The surface this antibody covers is a patch of helices and loops, with a short stretch of strand at one edge, on a MoaD family protein from Candidatus Methanomethylicaceae. It mixes charged side chains with exposed nonpolar ones.

The target sequence is: MRVKAEFFADLREKVGCPVKEVDFPGRTVLDLVAEIDALSGGGFMRHIVEGGRLKDLVKVLVNGRDIRGISGLYTELKEGDVVSFFPPVAGG

The starting antibody Fv is: VH: EVQLVQSGAEVKKPGESLKISCKGSGYKFTAHWLGWVRQMPGKGLEWMGMIYPHSGATYYSEKFKVQVTISADKSISTAYLQWSSLKASDTAMYYCARDDSRRILGLYYWGQGTLVTVSS VL: DIVMTQTPLSLSVTPGQPASISCRSSQSLEVGKGLYPLHWYLQKPGQSPQLLIYEASKRFSGVPDRFSGSGSGTDFTLKISRVEAEDVGVYYCMQQDVFSGTFGQGTKVEIK

Predicted complex (target, then binder):
Amino acid sequence: MRVKAEFFADLREKVGCPVKEVDFPGRTVLDLVAEIDALSGGGFMRHIVEGGRLKDLVKVLVNGRDIRGISGLYTELKEGDVVSFFPPVAGG
Amino acid sequence: EVQLVQSGAEVKKPGESLKISCKGSGYKFTAHWLGWVRQMPGKGLEWMGMIYPHSGATYYSEKFKVQVTISADKSISTAYLQWSSLKASDTAMYYCARDDSRRILGLYYWGQGTLVTVSS
Amino acid sequence: DIVMTQTPLSLSVTPGQPASISCRSSQSLEVGKGLYPLHWYLQKPGQSPQLLIYEASKRFSGVPDRFSGSGSGTDFTLKISRVEAEDVGVYYCMQQDVFSGTFGQGTKVEIK
């Protein structure tokens, strides 16, 4: 499947781009994060995930909807979805 | 039918290298995470790590991350577990097991196991 | 690391009687709303482990309905409503995330 990943704030430097089309055989946000982790040379997964879930201040949206309100990292994706990654915001 | 077929039993000496394999069939190999599990003689099960074969992204338990290398060759639907220098304490049964991308992470399908014996 | 503690470690059961195995985690396993990466496996003598229950309570394909799982947070239970001779082996609970996986110690189930 192919999705559009958007990266905000310091995640742009971590990944090396603000937007990336990602083609991968998986189906969930976790599968997408594993693909991005490999494409960015490692460290992305550990930057946003802890203990099998998103870190508390990290936000991930699928078509504008926060995945914590769906199924977290196991939220299913569809062809053409837009997935947005936000790191913790320093100072609020 | 999902099948994971592992390479045959190995008898090795301390200090030798070893690479054992797990071939997946009956599914799209690149679409599912694959993990490795150790079972020492008379002991329980230990998760070693896993790989996402499409990208080659690998994740290890802290206990094993410097002990073994997990890899895959997606052109032949095969995952590997590799030691650069075996120790007698590596004597164990090793299983590969597949995740199911339709569900949360877990070990849904298992290989038959590869017995590795390391003795002088 | 998350510690998984099983009780009992050994269980001897008369055929046709129920069995219950407890699994406790050192911290909550919830990874989403009602989602628990807590799985139950049976390893029959001389065989590979096989999945029985996934996500704490869901029976895997082909698993008889005498097996059921329940629990939440840190406390989980596998029940066998009527133990049969083919149910002999070692039962493991397991939690998994992307960076770690932990099995319980195992519970050996035997027929009296």

Antibody residues are marked VH or VL and numbered sequentially along each chain. Structures and outcomes alike are computed, not measured, and reflect how a structure prediction model rates each variant's interface.

What happens when the starting design takes I to P at position 104 of VH, in CDR-H3?

This candidate is a better predicted binder and becomes the running best. Isoleucine and proline both rest against the target's Y74, so the contacts do not explain the gain. Proline restricts the backbone and may steady the loop in a shape that suits the tyrosine.

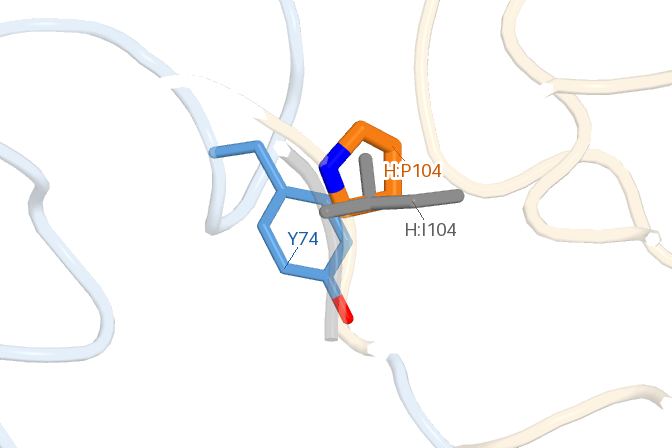
I to P at position 104 of VH beside the target's Y74, with the old side chain in gray, the new one in orange and the target residue in blue. Only one of the repeated predictions is pictured each time, with dashes for its possible hydrogen bonds; a bond that most other predictions lack is treated as absent in the text.

How does F to P at position 99 of VL, in CDR-L3, fare?

It gives a far poorer predicted binder and is dropped. The phenylalanine lies against the target's M45, R46 and V49, whereas the proline variant cannot be placed on the target with confidence. A broad aromatic ring probably covers this largely nonpolar patch in a way proline cannot, and proline may also distort the loop.

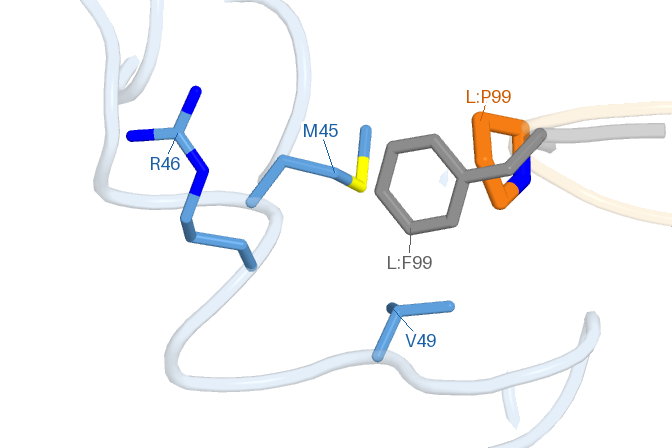
F to P at position 99 of VL, with the target's M45, R46 and V49.

What comes of pairing S to N at position 55 of VH, in CDR-H2, with K to W at position 33 of VL, in CDR-L1?

The result is a poorer predicted binder, and neither substitution is kept. The serine sits against the target's E35; asparagine hydrogen bonds to E35 and the backbone of A34, and reaches A38. Tryptophan, like the lysine before it, only grazes the target around R68 and I70. Elsewhere, VH Y52 loses contact with the target's D31. Either substitution could be responsible, and added hydrogen bonds evidently do not guarantee a gain.

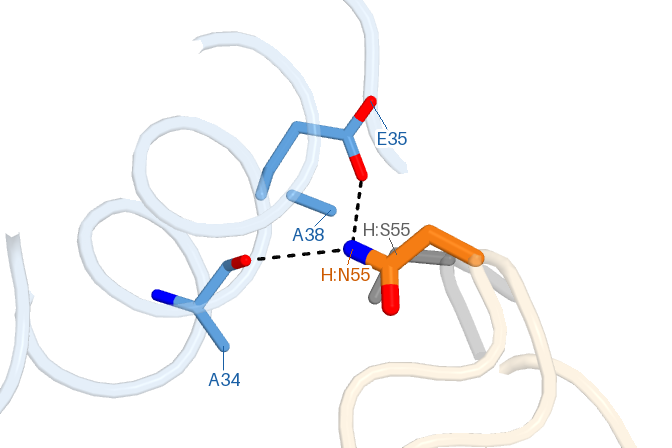
S to N at position 55 of VH, with the target's A34, E35 and A38.

What if VH takes both A to H at position 31, in CDR-H1, and S to D at position 55?

This is a far poorer predicted binder, so the running best stands. The alanine touches the target's P25 and the serine its E35, but the candidate yields no reliable model of the complex. Histidine might crowd P25, or aspartate might be repelled by E35; the two effects cannot be separated.

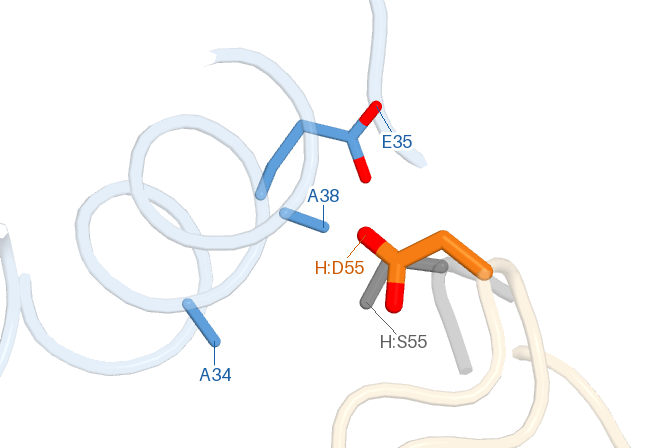
S to D at position 55 of VH, with the target's A34, E35 and A38.

Does E to D at position 30 of VL, in CDR-L1, make a difference?

Yes, the candidate is a poorer predicted binder, and glutamate stays. Both acids form a backbone hydrogen bond with the target's R53. Farther away, VH L105 stops resting on the target's Y74, and VH K65 is no longer close to the like-charged target residue R46. The first change may outweigh any relief from the second, but the local contact offers no explanation.

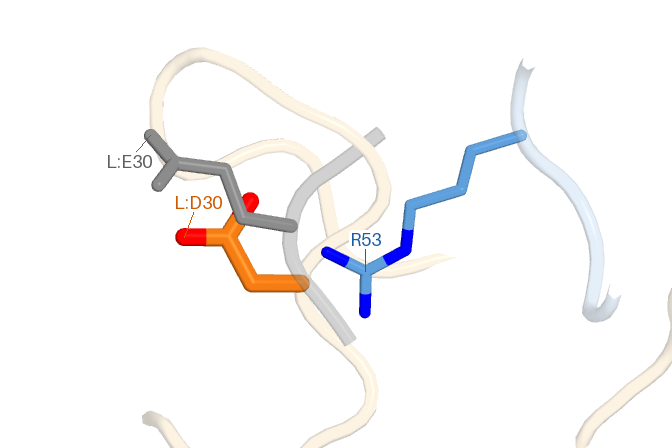
E to D at position 30 of VL, with the target's R53.

What does S to L at position 101 of VH, in CDR-H3, do?

It makes a far better predicted binder, and the leucine joins VH P104 in the running best. Serine only brushes the target's R27 and T28, while leucine settles against R27, plausibly along the nonpolar stem of the arginine. VH K28 also gains contact with the target's P25, and VH R102 with its E76, although VH Y52 loses the target's D31. The larger side chain may help seat the neighboring residues.

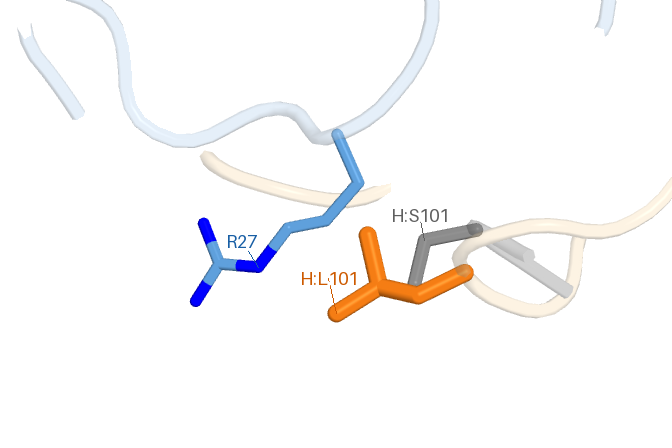
S to L at position 101 of VH, with the target's R27.

And S to E at position 55 of VH?

It is about as good a predicted binder as the running best and is not adopted. Glutamate keeps serine's contact with the target's E35 and extends to L39, but brings a negative charge close to that of E35. VH Y52, H54 and A57 gain contacts with the target's D31, E35 and A34, respectively, while VH R102 loses its salt bridge to the target's E76. Closer fit and less favorable charge interactions may cancel.

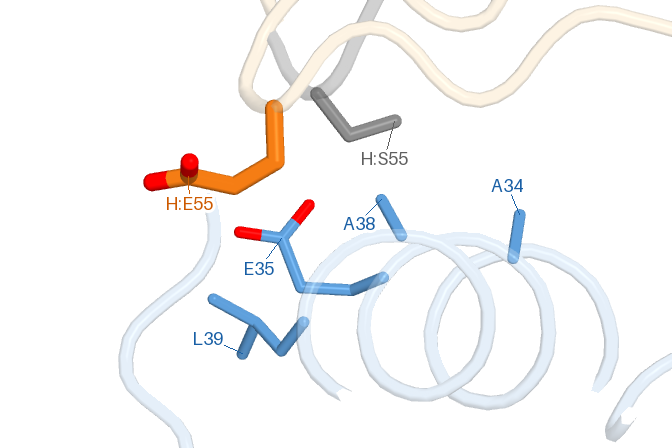
S to E at position 55 of VH, with the target's A34, E35, A38 and L39.

How do R to I at position 103 and L to S at position 105, both in CDR-H3 of VH, work together?

They produce a far poorer predicted binder and are discarded. The arginine only skims the target's Y74, but the leucine nestles against its L30 and Y74 and has a backbone hydrogen bond with Y74. With both replaced, the antibody's placement is uncertain. Loss of leucine's nonpolar bulk is a plausible cause, though this candidate does not isolate it.

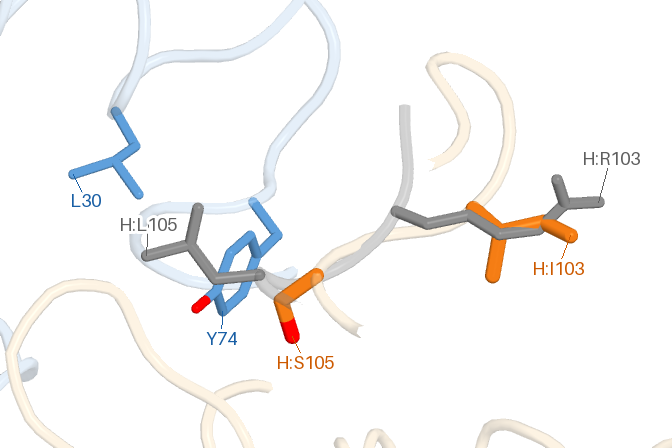
L to S at position 105 and R to I at position 103 of VH, with the target's L30 and Y74.

What follows from L to P at position 101 of VH?

The candidate is a far poorer predicted binder, so leucine remains. Where leucine leans on the target's R27, proline scarcely reaches R27 or T28. VH K28 loses the target's P25 and VH R102 no longer lies against its E76, while VH Y52 regains its D31. This reverses the changes that came with leucine, suggesting that reach toward R27 matters.

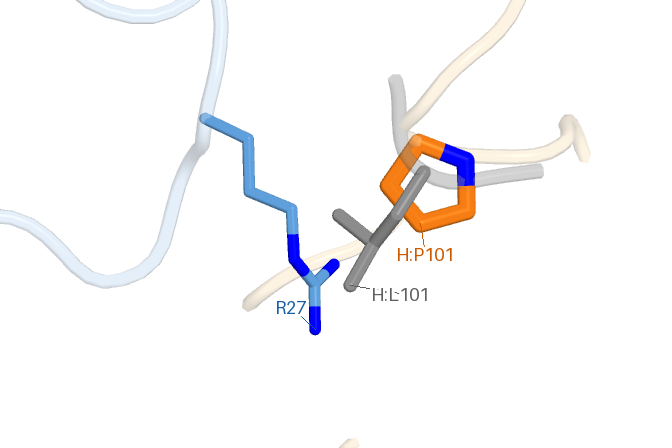
L to P at position 101 of VH, with the target's R27.

What about S to R at position 55 of VH, together with G to A at position 32 of VL, in CDR-L1?

The pair gives a better predicted binder, and both enter the running best. Serine simply touches the target's E35; arginine adds a salt bridge to it, reaches L39 and hydrogen bonds to the backbone of D23. Alanine rests on the target's S71, which glycine hardly meets. New contacts also link VH Y52, VH A57 and VL V31 to the target's D31, A34 and R53, respectively. A long, positive side chain seems suited to this acidic spot, but the gain cannot be assigned to either substitution alone.

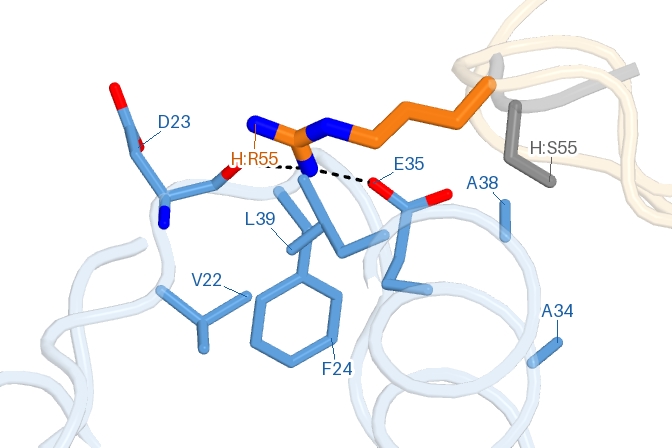
S to R at position 55 of VH, among target residues including D23, E35 and L39.

What is the effect of K to R at position 28 of VH, in CDR-H1?

This is a comparable predicted binder, and lysine is retained. Both side chains lie against the target's P25, which apparently accepts either long, basic residue.

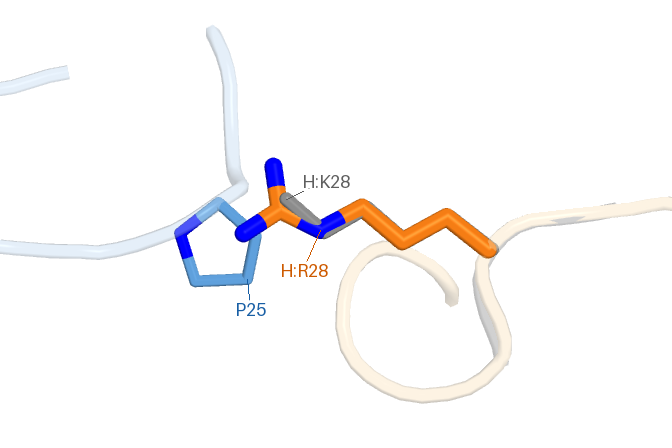
K to R at position 28 of VH, with the target's P25.

How does the running best respond to L to P at position 105 of VH?

The substitution makes a far poorer predicted binder and is set aside. Proline still touches the target's L30 and Y74, but the backbone hydrogen bond with Y74 disappears. A new backbone hydrogen bond between VL S28 and the target's R53 does not compensate. Proline may hold the loop in a less suitable shape.

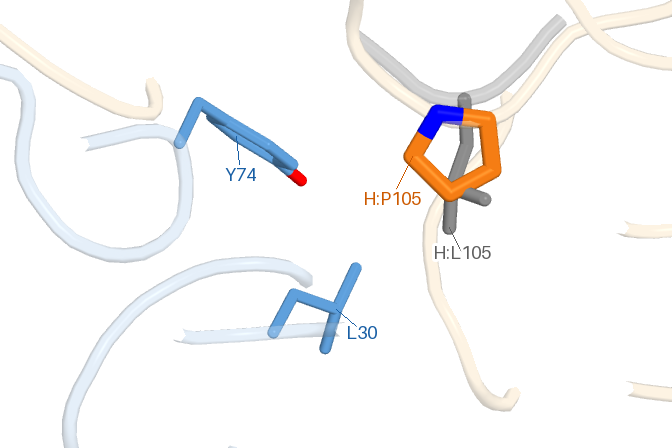
L to P at position 105 of VH, with the target's L30 and Y74.

What if VH combines H to G at position 54, in CDR-H2, with L to W at position 101?

The combination is a poorer predicted binder and is not carried forward. Histidine contacts the target's P25 and E35 and hydrogen bonds to E35, whereas glycine has only glancing contact with them. Tryptophan keeps leucine's contact with the target's R27, and VH T30 now meets the target's P25. The missing histidine is the more visible loss, but tryptophan's bulk could contribute.

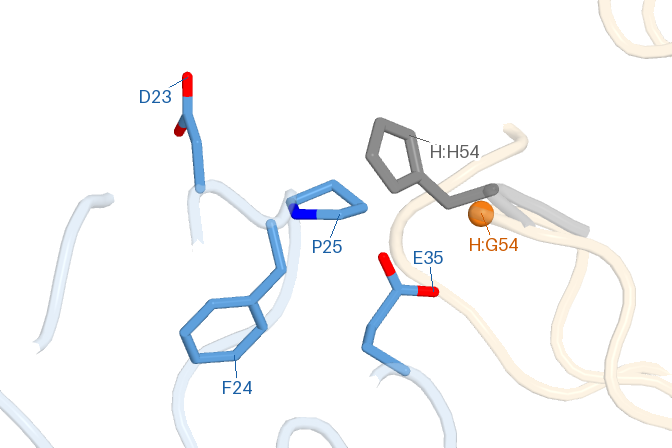
H to G at position 54 of VH, with the target's D23, F24, P25 and E35.

Where does L to I at position 105 of VH lead?

It leads to a far poorer predicted binder, and leucine stays. Like proline, isoleucine keeps contact with the target's L30 and Y74 but loses the backbone hydrogen bond with Y74, while VL S28 again gains one with the target's R53. Nonpolar character alone therefore seems insufficient. Isoleucine branches closer to the backbone than leucine does, which may shift the loop out of bonding position.

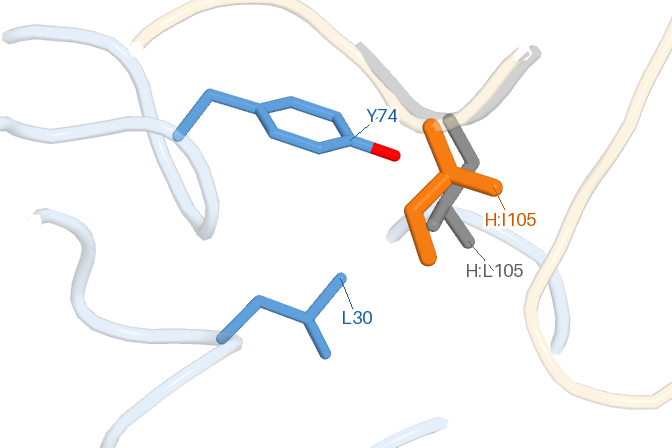
L to I at position 105 of VH, with the target's L30 and Y74.

What does R to W at position 102 of VH, in CDR-H3, bring?

The candidate is about an equal predicted binder, and arginine is kept. Both residues lie against the target's R27 and E76. Tryptophan gives up the salt bridge with E76 but also removes a positive charge beside R27, so the cost and benefit may balance.

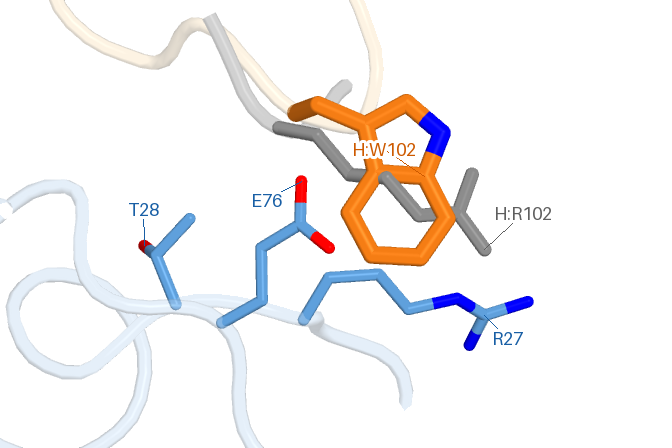
R to W at position 102 of VH, with the target's R27, T28 and E76.

Which design is best overall?

It carries S to R at position 55, S to L at position 101 and I to P at position 104 of VH, plus G to A at position 32 of VL. It is a far better predicted binder than the starting design, and its interface is modelled with confidence.

Its sequence is: VH: EVQLVQSGAEVKKPGESLKISCKGSGYKFTAHWLGWVRQMPGKGLEWMGMIYPHRGATYYSEKFKVQVTISADKSISTAYLQWSSLKASDTAMYYCARDDLRRPLGLYYWGQGTLVTVSS VL: DIVMTQTPLSLSVTPGQPASISCRSSQSLEVAKGLYPLHWYLQKPGQSPQLLIYEASKRFSGVPDRFSGSGSGTDFTLKISRVEAEDVGVYYCMQQDVFSGTFGQGTKVEIK

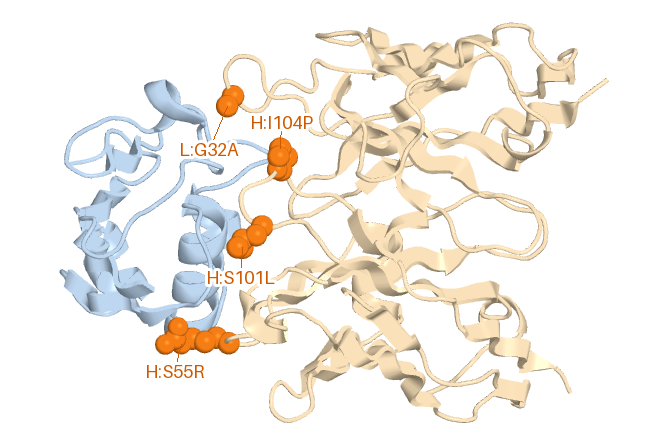
The whole final complex, with the target in pale blue, the antibody in pale orange and the side chains that differ from the start as orange spheres.

What does this target want from a binder?

In CDR-H3, the predictions favor nonpolar side chains of particular shapes: VH L101 against the target's R27, VH P104 on its Y74, and VH L105 against its L30 and Y74 with the backbone hydrogen bond intact. They also favor the aromatic VL F99 over the target's M45, R46 and V49, and glutamate over aspartate at VL position 30. Near the target's E35, they lean toward hydrogen bonding from VH H54 and a positive charge at VH R55, accompanied by VL A32 at the target's S71, although these three are judged only through paired substitutions. VH positions 28 and 102 tolerate the replacements tried.

The predictions argue against proline at VL position 99 or VH positions 101 and 105, and against even a close substitute for VH L105, where shape appears to matter as much as chemistry.